Edits to a 64-residue minibinder against a type III secretion system chaperone

The target is a type III secretion system chaperone from Candidatus Competibacteraceae bacterium.

Target sequence: MSKSHMQHLTDELGDAIGLPDLALDEKDFVCIVSEDGVVLNLDYFEDEDTLVMYTTVGEIPDDKRLKLYQEMLRANFFWETTAGATLCLDPEIDLALLMANVTVADMSLPQLMNILDHFTKLAWAWSDRIRALIGEQQDAAERPVQAEQAPGMFDPSRLA

Starting binder: MKFEEFLQELREKGLSAAEILMALAEYLKEMKEEGAPEEDLREVREAYREAARDYKDEREENRR

Modelled complex:
Amino acid sequence: MSKSHMQHLTDELGDAIGLPDLALDEKDFVCIVSEDGVVLNLDYFEDEDTLVMYTTVGEIPDDKRLKLYQEMLRANFFWETTAGATLCLDPEIDLALLMANVTVADMSLPQLMNILDHFTKLAWAWSDRIRALIGEQQDAAERPVQAEQAPGMFDPSRLA
Amino acid sequence: MKFEEFLQELREKGLSAAEILMALAEYLKEMKEEGAPEEDLREVREAYREAARDYKDEREENRR
Repeated sequence: MSKSHMQHLTDELGDAIGLPDLALDEKDFVCIVSEDGVVLNLDYFEDEDTLVMYTTVGEIPDDKRLKLYQEMLRANFFWETTAGATLCLDPEIDLALLMANVTVADMSLPQLMNILDHFTKLAWAWSDRIRALIGEQQDAAERPVQAEQAPGMFDPSRLA
Repeated sequence: MKFEEFLQELREKGLSAAEILMALAEYLKEMKEEGAPEEDLREVREAYREAARDYKDEREENRR
């Protein structure tokens, strides 16, 4: 019952984004590439009627581990700056991921699309931040540090 | 670089499931930025989907 609702939502999503063959596979998994190039993984858990979304945001450079770990942990504080998403590490390597989950019951297509849009924008922002720190590692003497900083990180109450 | 050549390079490096997943994500991002046709994107998305399944299966096995 709930799985057929999720399958229907996936079909509707595919039609809306121009991918008419979009469907959950036999493991209730599907992936989408956003307009900004974020690869969004959607994993449906039937027992909890929950859609888990996740994406990789980047490998953490060795000389920035403490800084990035602290930033990620602080961003997760009450999920306010991550809009309910969680910044995680892979359990075996220094790979950062963004993860979120939502209950599918009563979810409409516009609600799903809004959630996915917000999630991918946040993932892009964190991926861009990690990439900038890698560039800083290689060319730090010539690049202005403050020009790339985004004081007042994401405020989840203000994101649509 | 052609996707088949890219995959061959990944296999030669002996990368972990997580590293393969990241490499494919970057390849897809570049294809999207270059405006690659959907037919070409579909092939690489399928390879990514298989890599994501392998990654998920590996991490679930390690948890339990």

The structures and binding effects described here are all computed; none has been measured.

Gain, loss or no change in predicted binding from L21W, made on the starting design, which is the first incumbent?

Prediction: Loss. The starting design remains the incumbent. L21 sits on the binder's helix 2 and makes only slight contact with the target's T56. In the mutant, the model cannot settle where W21 goes. A likely reason is size: tryptophan is much larger than leucine and may find no comfortable place here.

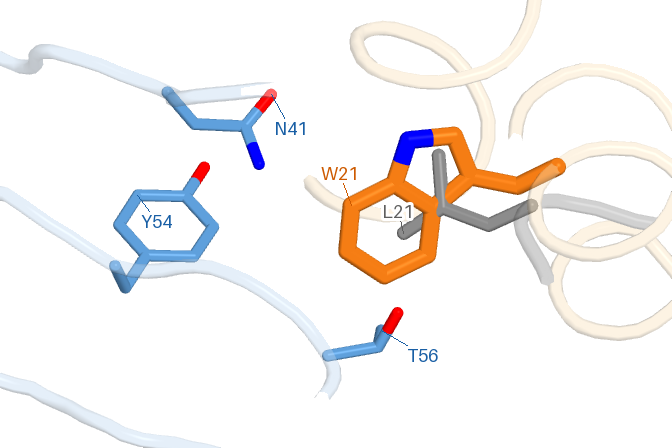
Close-up of the edit L21W with the target's N41, Y54 and T56; the old side chain is gray, the new one orange and the target's residues blue. Dashes in these pictures mark polar contacts in a single prediction; the discussion ignores those that don't recur across predictions.

Could you possibly give me your verdict on K32L/R49K: a help, a hindrance, or neither for predicted binding to the target?

Prediction: A hindrance. The incumbent stays. On helix 2, K32 lies against the target's V33 and G37, while L32 keeps only G37. On helix 3, R49 forms a salt bridge with D25 and packs against F29; K49 touches C31 instead. The binder's K29 and E33 pick up polar contacts with the target's S127 and R131, but R59 loses its salt bridge with D90. Losing charge pairing with D25 may matter, though the two edits were not separated.

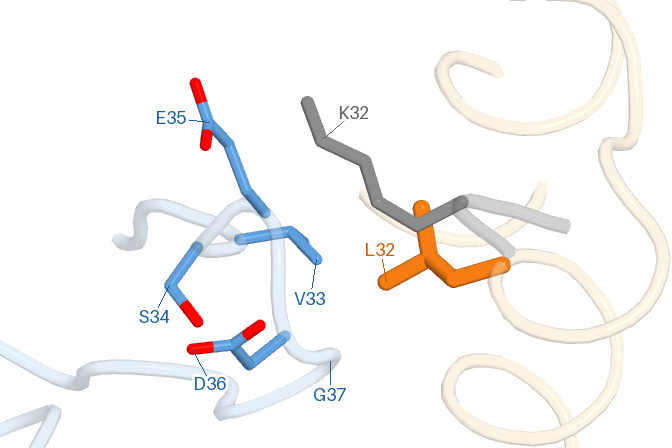
Close-up of the edit K32L with the target's V33, S34, E35, D36 and G37.

What is the expected affinity change for the M22Q/Y55F variant?

Prediction: A decrease. Neither edit is kept. M22, on helix 2, packs against the target's G58, E59 and L95. Q22 hydrogen-bonds to T56 but keeps only L95 from that group. On helix 3, Y55 hydrogen-bonds to D90; F55 rests on L97 instead. Phenylalanine has no hydroxyl, so losing the bond to D90 is a plausible part of the cost, but the pair cannot be split.

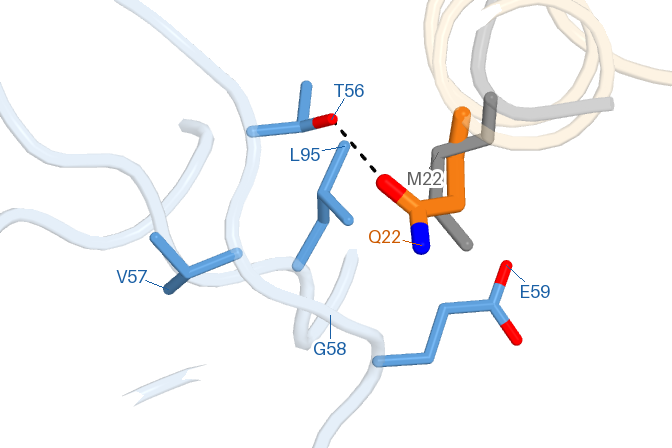
Close-up of the edit M22Q with the target's T56, V57, G58, E59 and L95.

Gain, loss or no change in predicted binding from M22Y?

Prediction: Gain. Y22 is carried forward in a new incumbent. It keeps all three of methionine's contacts, the target's G58, E59 and L95, and adds T56. The binder's neighboring A25 now also meets V39, while R59 gives up its packing on E92. As a single edit, this one earns the credit itself. The larger aromatic side chain probably covers more of this surface.

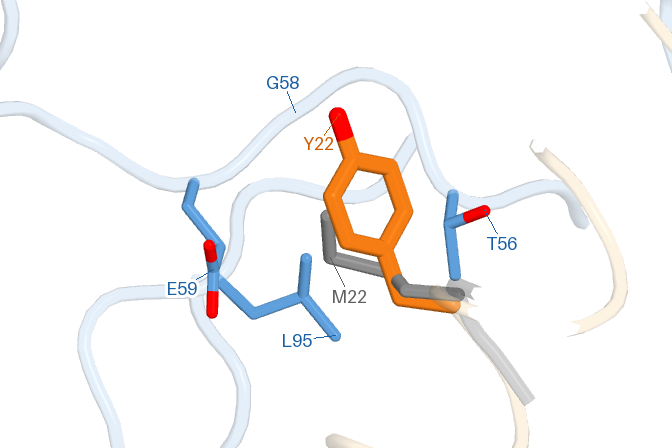
Close-up of the edit M22Y with the target's T56, G58, E59 and L95.

Could you possibly give me your verdict on L21T/R59A: a help, a hindrance, or neither for predicted binding to the target?

Prediction: A hindrance. The Y22 design stays the incumbent. T21 loses leucine's slight touch on the target's T56. On helix 3, R59 has a salt bridge with D90 and packs on P91; A59 has no lasting contact. The binder's A18 and N62 also let go of I93 and E92, although R53 gains K27 and F29. Alanine carries no charge to pair with D90, which may explain part of the loss.

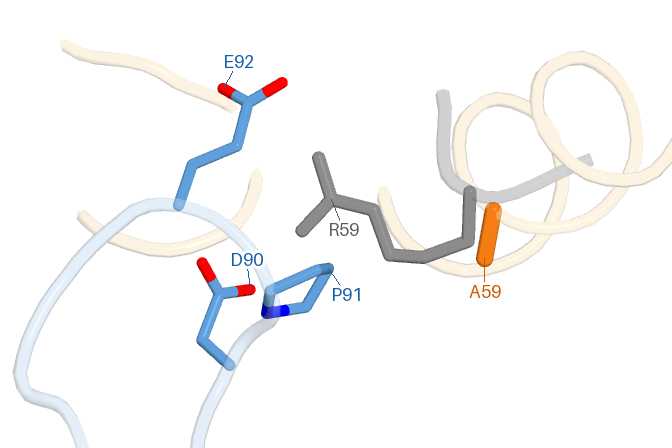
Close-up of the edit R59A with the target's D90, P91 and E92.

What is the expected affinity change for the K32M/E38D variant?

Prediction: A large decrease. The incumbent is unchanged. M32 keeps lysine's contacts with the target's V33 and G37 and adds E35, so position 32 offers no obvious explanation. At the start of helix 3, E38 packs on L19, and D38 does not; aspartate is shorter, which may be why. The binder's A25 and L28 also lose V39. These contacts don't fully account for so large a drop.

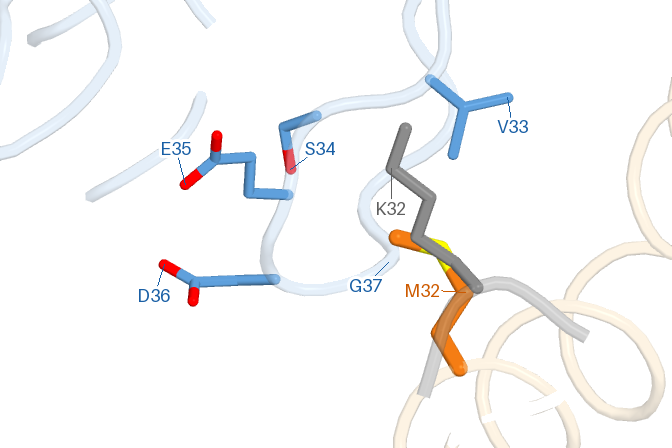
Close-up of the edit K32M with the target's V33, S34, E35, D36 and G37.

Gain, loss or no change in predicted binding from L28W/Y48W?

Prediction: Loss, and a large one. The incumbent stays. L28, on helix 2, packs on the target's V33 and V39. Y48, on helix 3, packs on C31, V39 and N41 and hydrogen-bonds to N41. Neither new tryptophan has a position the model can trust. Both originals meet at V39, so two bulkier side chains may crowd the same patch.

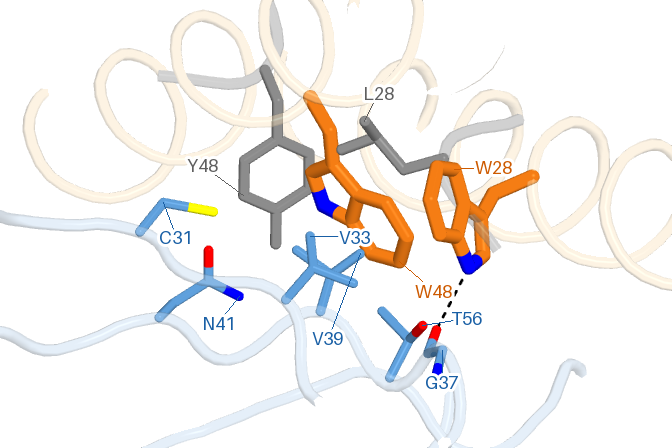
Close-up of the edits L28W and Y48W with the target's C31, V33, G37, V39, N41 and T56.

Could you possibly give me your verdict on A25I/R53Y: a help, a hindrance, or neither for predicted binding to the target?

Prediction: A hindrance, and a severe one. Neither edit is kept. A25, on helix 2, packs on the target's V39; R53, on helix 3, has salt bridges with D25 and E26. The placements of I25 and Y53 are both uncertain, so their new contacts cannot be read. Isoleucine is bulkier than alanine and may not fit beside V39, but Y53 could be equally to blame.

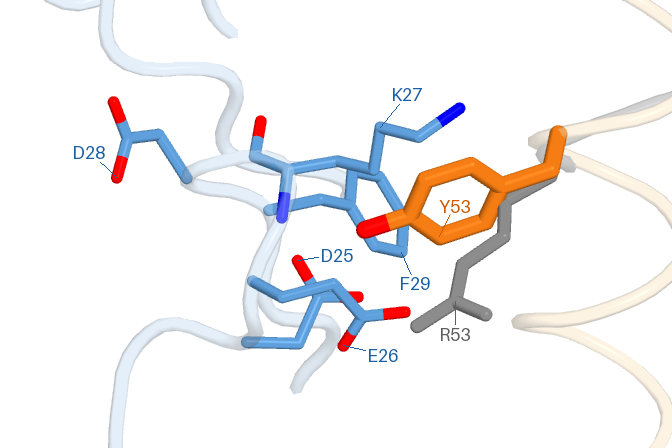
Close-up of the edit R53Y, with the mutant laid onto the earlier design's pose, and the target's D25, E26, K27, D28 and F29.

What is the expected affinity change for the R53H/K56R variant?

Prediction: An increase. H53 and R56 join Y22 in the new incumbent. H53 gives up arginine's salt bridges but hydrogen-bonds to the target's D25 and packs on K27 and F29. The binder's R49 takes up a salt bridge with E26. R56 keeps lysine's salt bridge with D43 and adds packing on F45; N62 loses its bond to E92. Histidine, being both aromatic and polar, may suit a spot beside F29 and D25. The gain belongs to the pair.

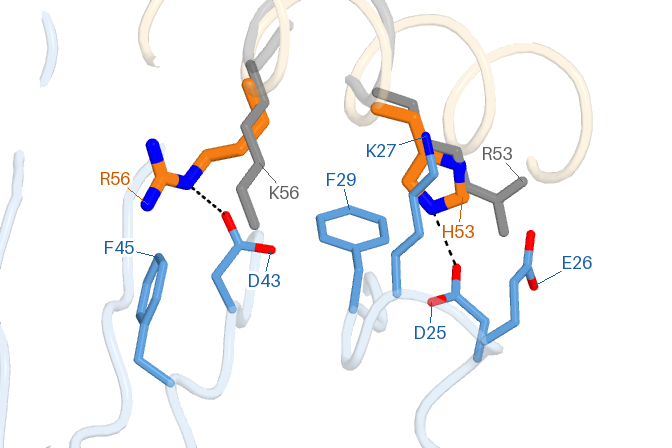
Close-up of the edits R53H and K56R with the target's D25, E26, K27, F29, D43 and F45.

Gain, loss or no change in predicted binding from A25E?

Prediction: Loss. The incumbent keeps A25. Counting contacts would suggest otherwise: E25 still packs on the target's V39, adds T56, and hydrogen-bonds to T55 and T56, including T56's backbone. The contacts therefore don't explain the result. One possibility is that placing a charged group against V39 costs more than the new bonds return.

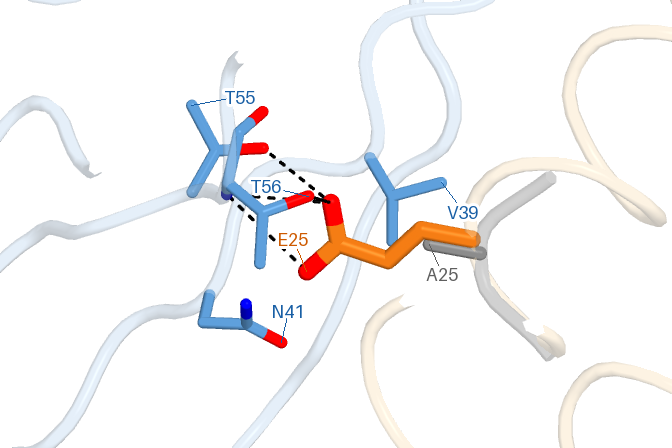
Close-up of the edit A25E with the target's V39, N41, T55 and T56.

Could you possibly give me your verdict on A18R/Y48T: a help, a hindrance, or neither for predicted binding to the target?

Prediction: A hindrance, again a severe one. The incumbent stands. On helix 2, A18 packs on the target's I93; R18 keeps that, adds D90 and E92, and forms a salt bridge with D90. T48 retains only V39, losing C31 and N41, hydrogen bond included. The binder also shifts on the target, and its A25 and L28 leave V39. Threonine is smaller than tyrosine and has no ring, so it probably leaves this patch poorly filled. With both edits present and the pose moved, that remains tentative.

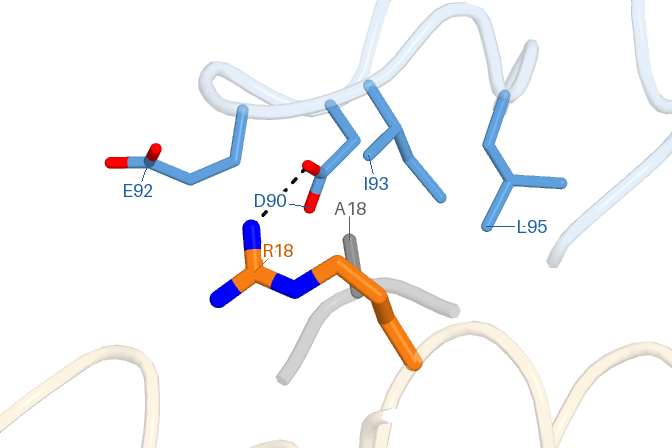
Close-up of the edit A18R with the target's D90, E92, I93 and L95.

What is the expected affinity change for the R45K/E58H variant?

Prediction: An increase. K45 and H58 join Y22, H53 and R56 in the new incumbent. Both sites are on helix 3. R45 hydrogen-bonds to the backbone of the target's C31 and packs on V33; K45 simply packs on C31. E58 sits near E92, negative beside negative, whereas H58 hydrogen-bonds to E92 and packs on it. Relieving that repulsion is a reasonable explanation, but the pair shares the credit. The binder's E38 also gains L19.

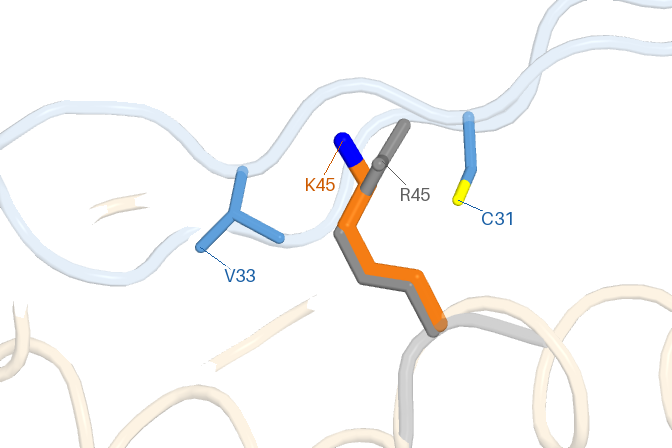
Close-up of the edit R45K with the target's C31 and V33.

Gain, loss or no change in predicted binding from A18S/Y55F?

Prediction: Loss. Neither edit is kept. S18 still packs on the target's I93 and adds a hydrogen bond to D90. F55 still packs on Y54 but loses tyrosine's hydrogen bond to D90, having no hydroxyl to make it. One bond to D90 thus replaces another, and the binder's R56 gains packing on D43, so the contacts alone don't settle why the mutant falls behind.

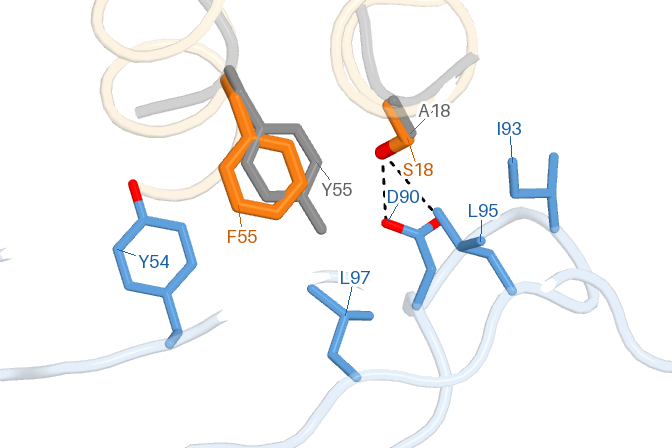
Close-up of the edits A18S and Y55F with the target's Y54, D90, I93, L95 and L97.

Could you possibly give me your verdict on K32I/R49Y: a help, a hindrance, or neither for predicted binding to the target?

Prediction: A hindrance. The incumbent stays. K32 now has a salt bridge with the target's E35 besides packing on V33 and G37; I32 keeps only G37. R49 has salt bridges with D25 and E26, while Y49 has a hydrogen bond to D25 and still packs on F29. The binder's A25 and L28 also lose V39. Neither new side chain is positively charged, so the lost salt bridges probably contribute.

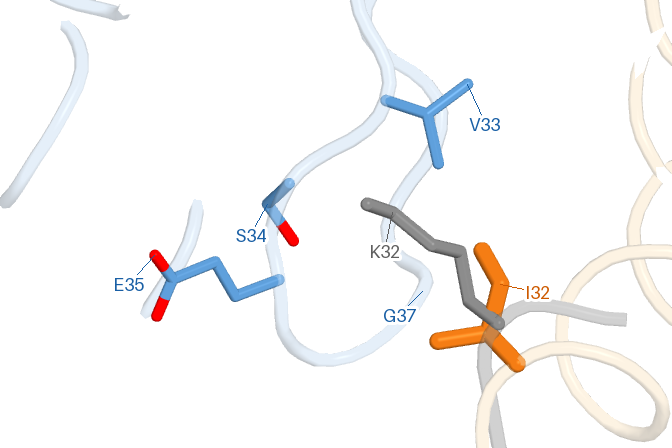
Close-up of the edit K32I with the target's V33, S34, E35 and G37.

What is the expected affinity change for the L28F/R56S variant?

Prediction: A large decrease. The incumbent is unchanged. F28 holds on to both of leucine's contacts, the target's V33 and V39. R56 has a salt bridge with D43, a hydrogen bond to K27's backbone and packing on F45; S56 retains only a slight touch on D43. The binder's K29, K32 and E38 each lose a contact too. Serine is short and uncharged, so it likely cannot replace arginine here, though F28 is not cleared.

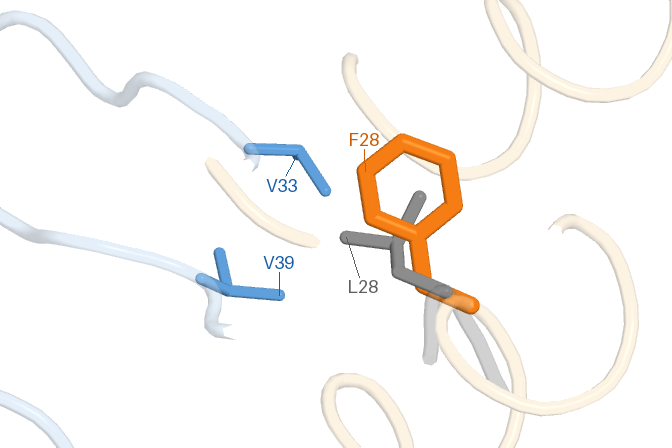
Close-up of the edit L28F with the target's V33 and V39.

Gain, loss or no change in predicted binding from K45F/R59K?

Prediction: Loss. The incumbent keeps K45 and R59. The new phenylalanine at binder position 45 packs on the target's C31, as lysine did, and adds V33. R59 has just a slight contact with the target's F45, which K59 lacks. Elsewhere, the binder's K29, K32 and E38 lose contacts with S127, G37 and L19. Those losses accompany the result, but nothing at the edited sites clearly explains it.

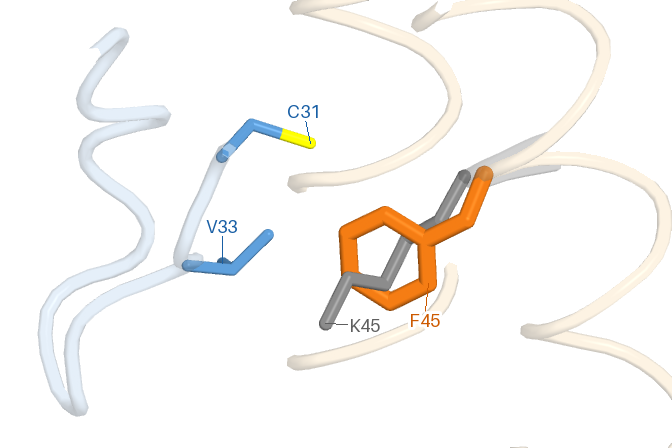
Close-up of the edit K45F with the target's C31 and V33.

Could you possibly give me your verdict on Y22V/R49Y: a help, a hindrance, or neither for predicted binding to the target?

Prediction: A hindrance, and a large one. Neither edit is carried forward. V22 keeps the target's T56, E59 and L95 but loses G58. Y49 packs on F29 and C31 and has no salt bridge with D25 or E26. Tyrosine lacks arginine's positive charge, which probably hurts beside two acids, while the smaller V22 may add to the loss.

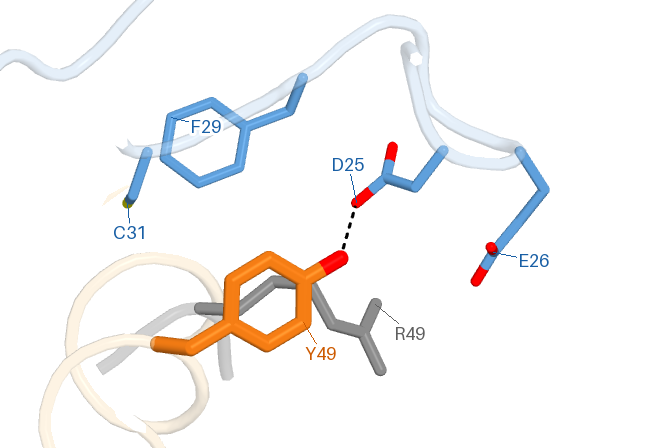
Close-up of the edit R49Y with the target's D25, E26, F29 and C31.

The overall best is therefore the incumbent formed by R45K/E58H. It carries M22Y, R45K, R53H, K56R and E58H, and is predicted to bind far better than the starting design.

Final binder: MKFEEFLQELREKGLSAAEILYALAEYLKEMKEEGAPEEDLREVKEAYREAAHDYRDHREENRR

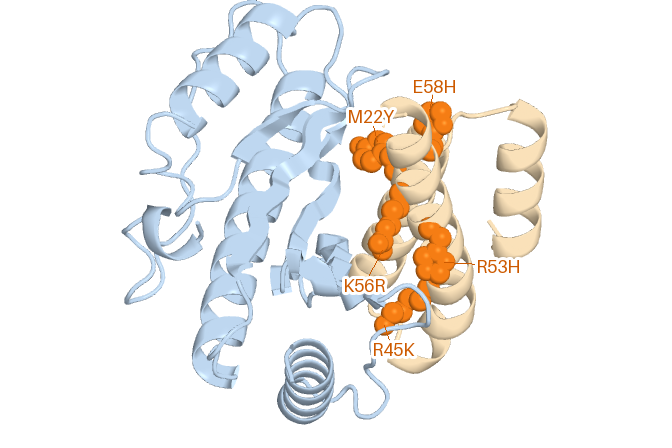
The whole final complex, with the target pale blue, the binder pale orange and the side chains that differ from the start shown as orange spheres.

What, then, does this target want from a binder? The predictions favor an oily and aromatic center ringed by well-placed charge. On helix 2, position 22 favors tyrosine over methionine, the clearest lesson because that edit was tried alone. Position 25 favors small alanine beside the target's V39: glutamate loses by itself, and isoleucine loses in a pair. L28 also serves V39, and both aromatic replacements sit in mutants that fall far behind. Tryptophan at position 21 is best avoided.

On helix 3, Y48 suits C31, V39 and N41; tryptophan and threonine each appear in much weaker pairs. R49 faces D25 and E26, and every mutant replacing it does worse, even with lysine, so arginine looks preferred. Arginine at 56 suits D43 and F45, and histidine at 53 suits D25 and F29, though these two arrived together. Histidine at 58 avoids placing a negative charge by E92; it arrived with K45, so their shares are unknown. Keeping Y55, with its hydroxyl near D90, and K32, near E35, is also favored, but each was changed only alongside another edit.

Finally, more contacts do not guarantee a better prediction: A25E gains several and still loses. A new side chain has to suit its surroundings as well as reach them.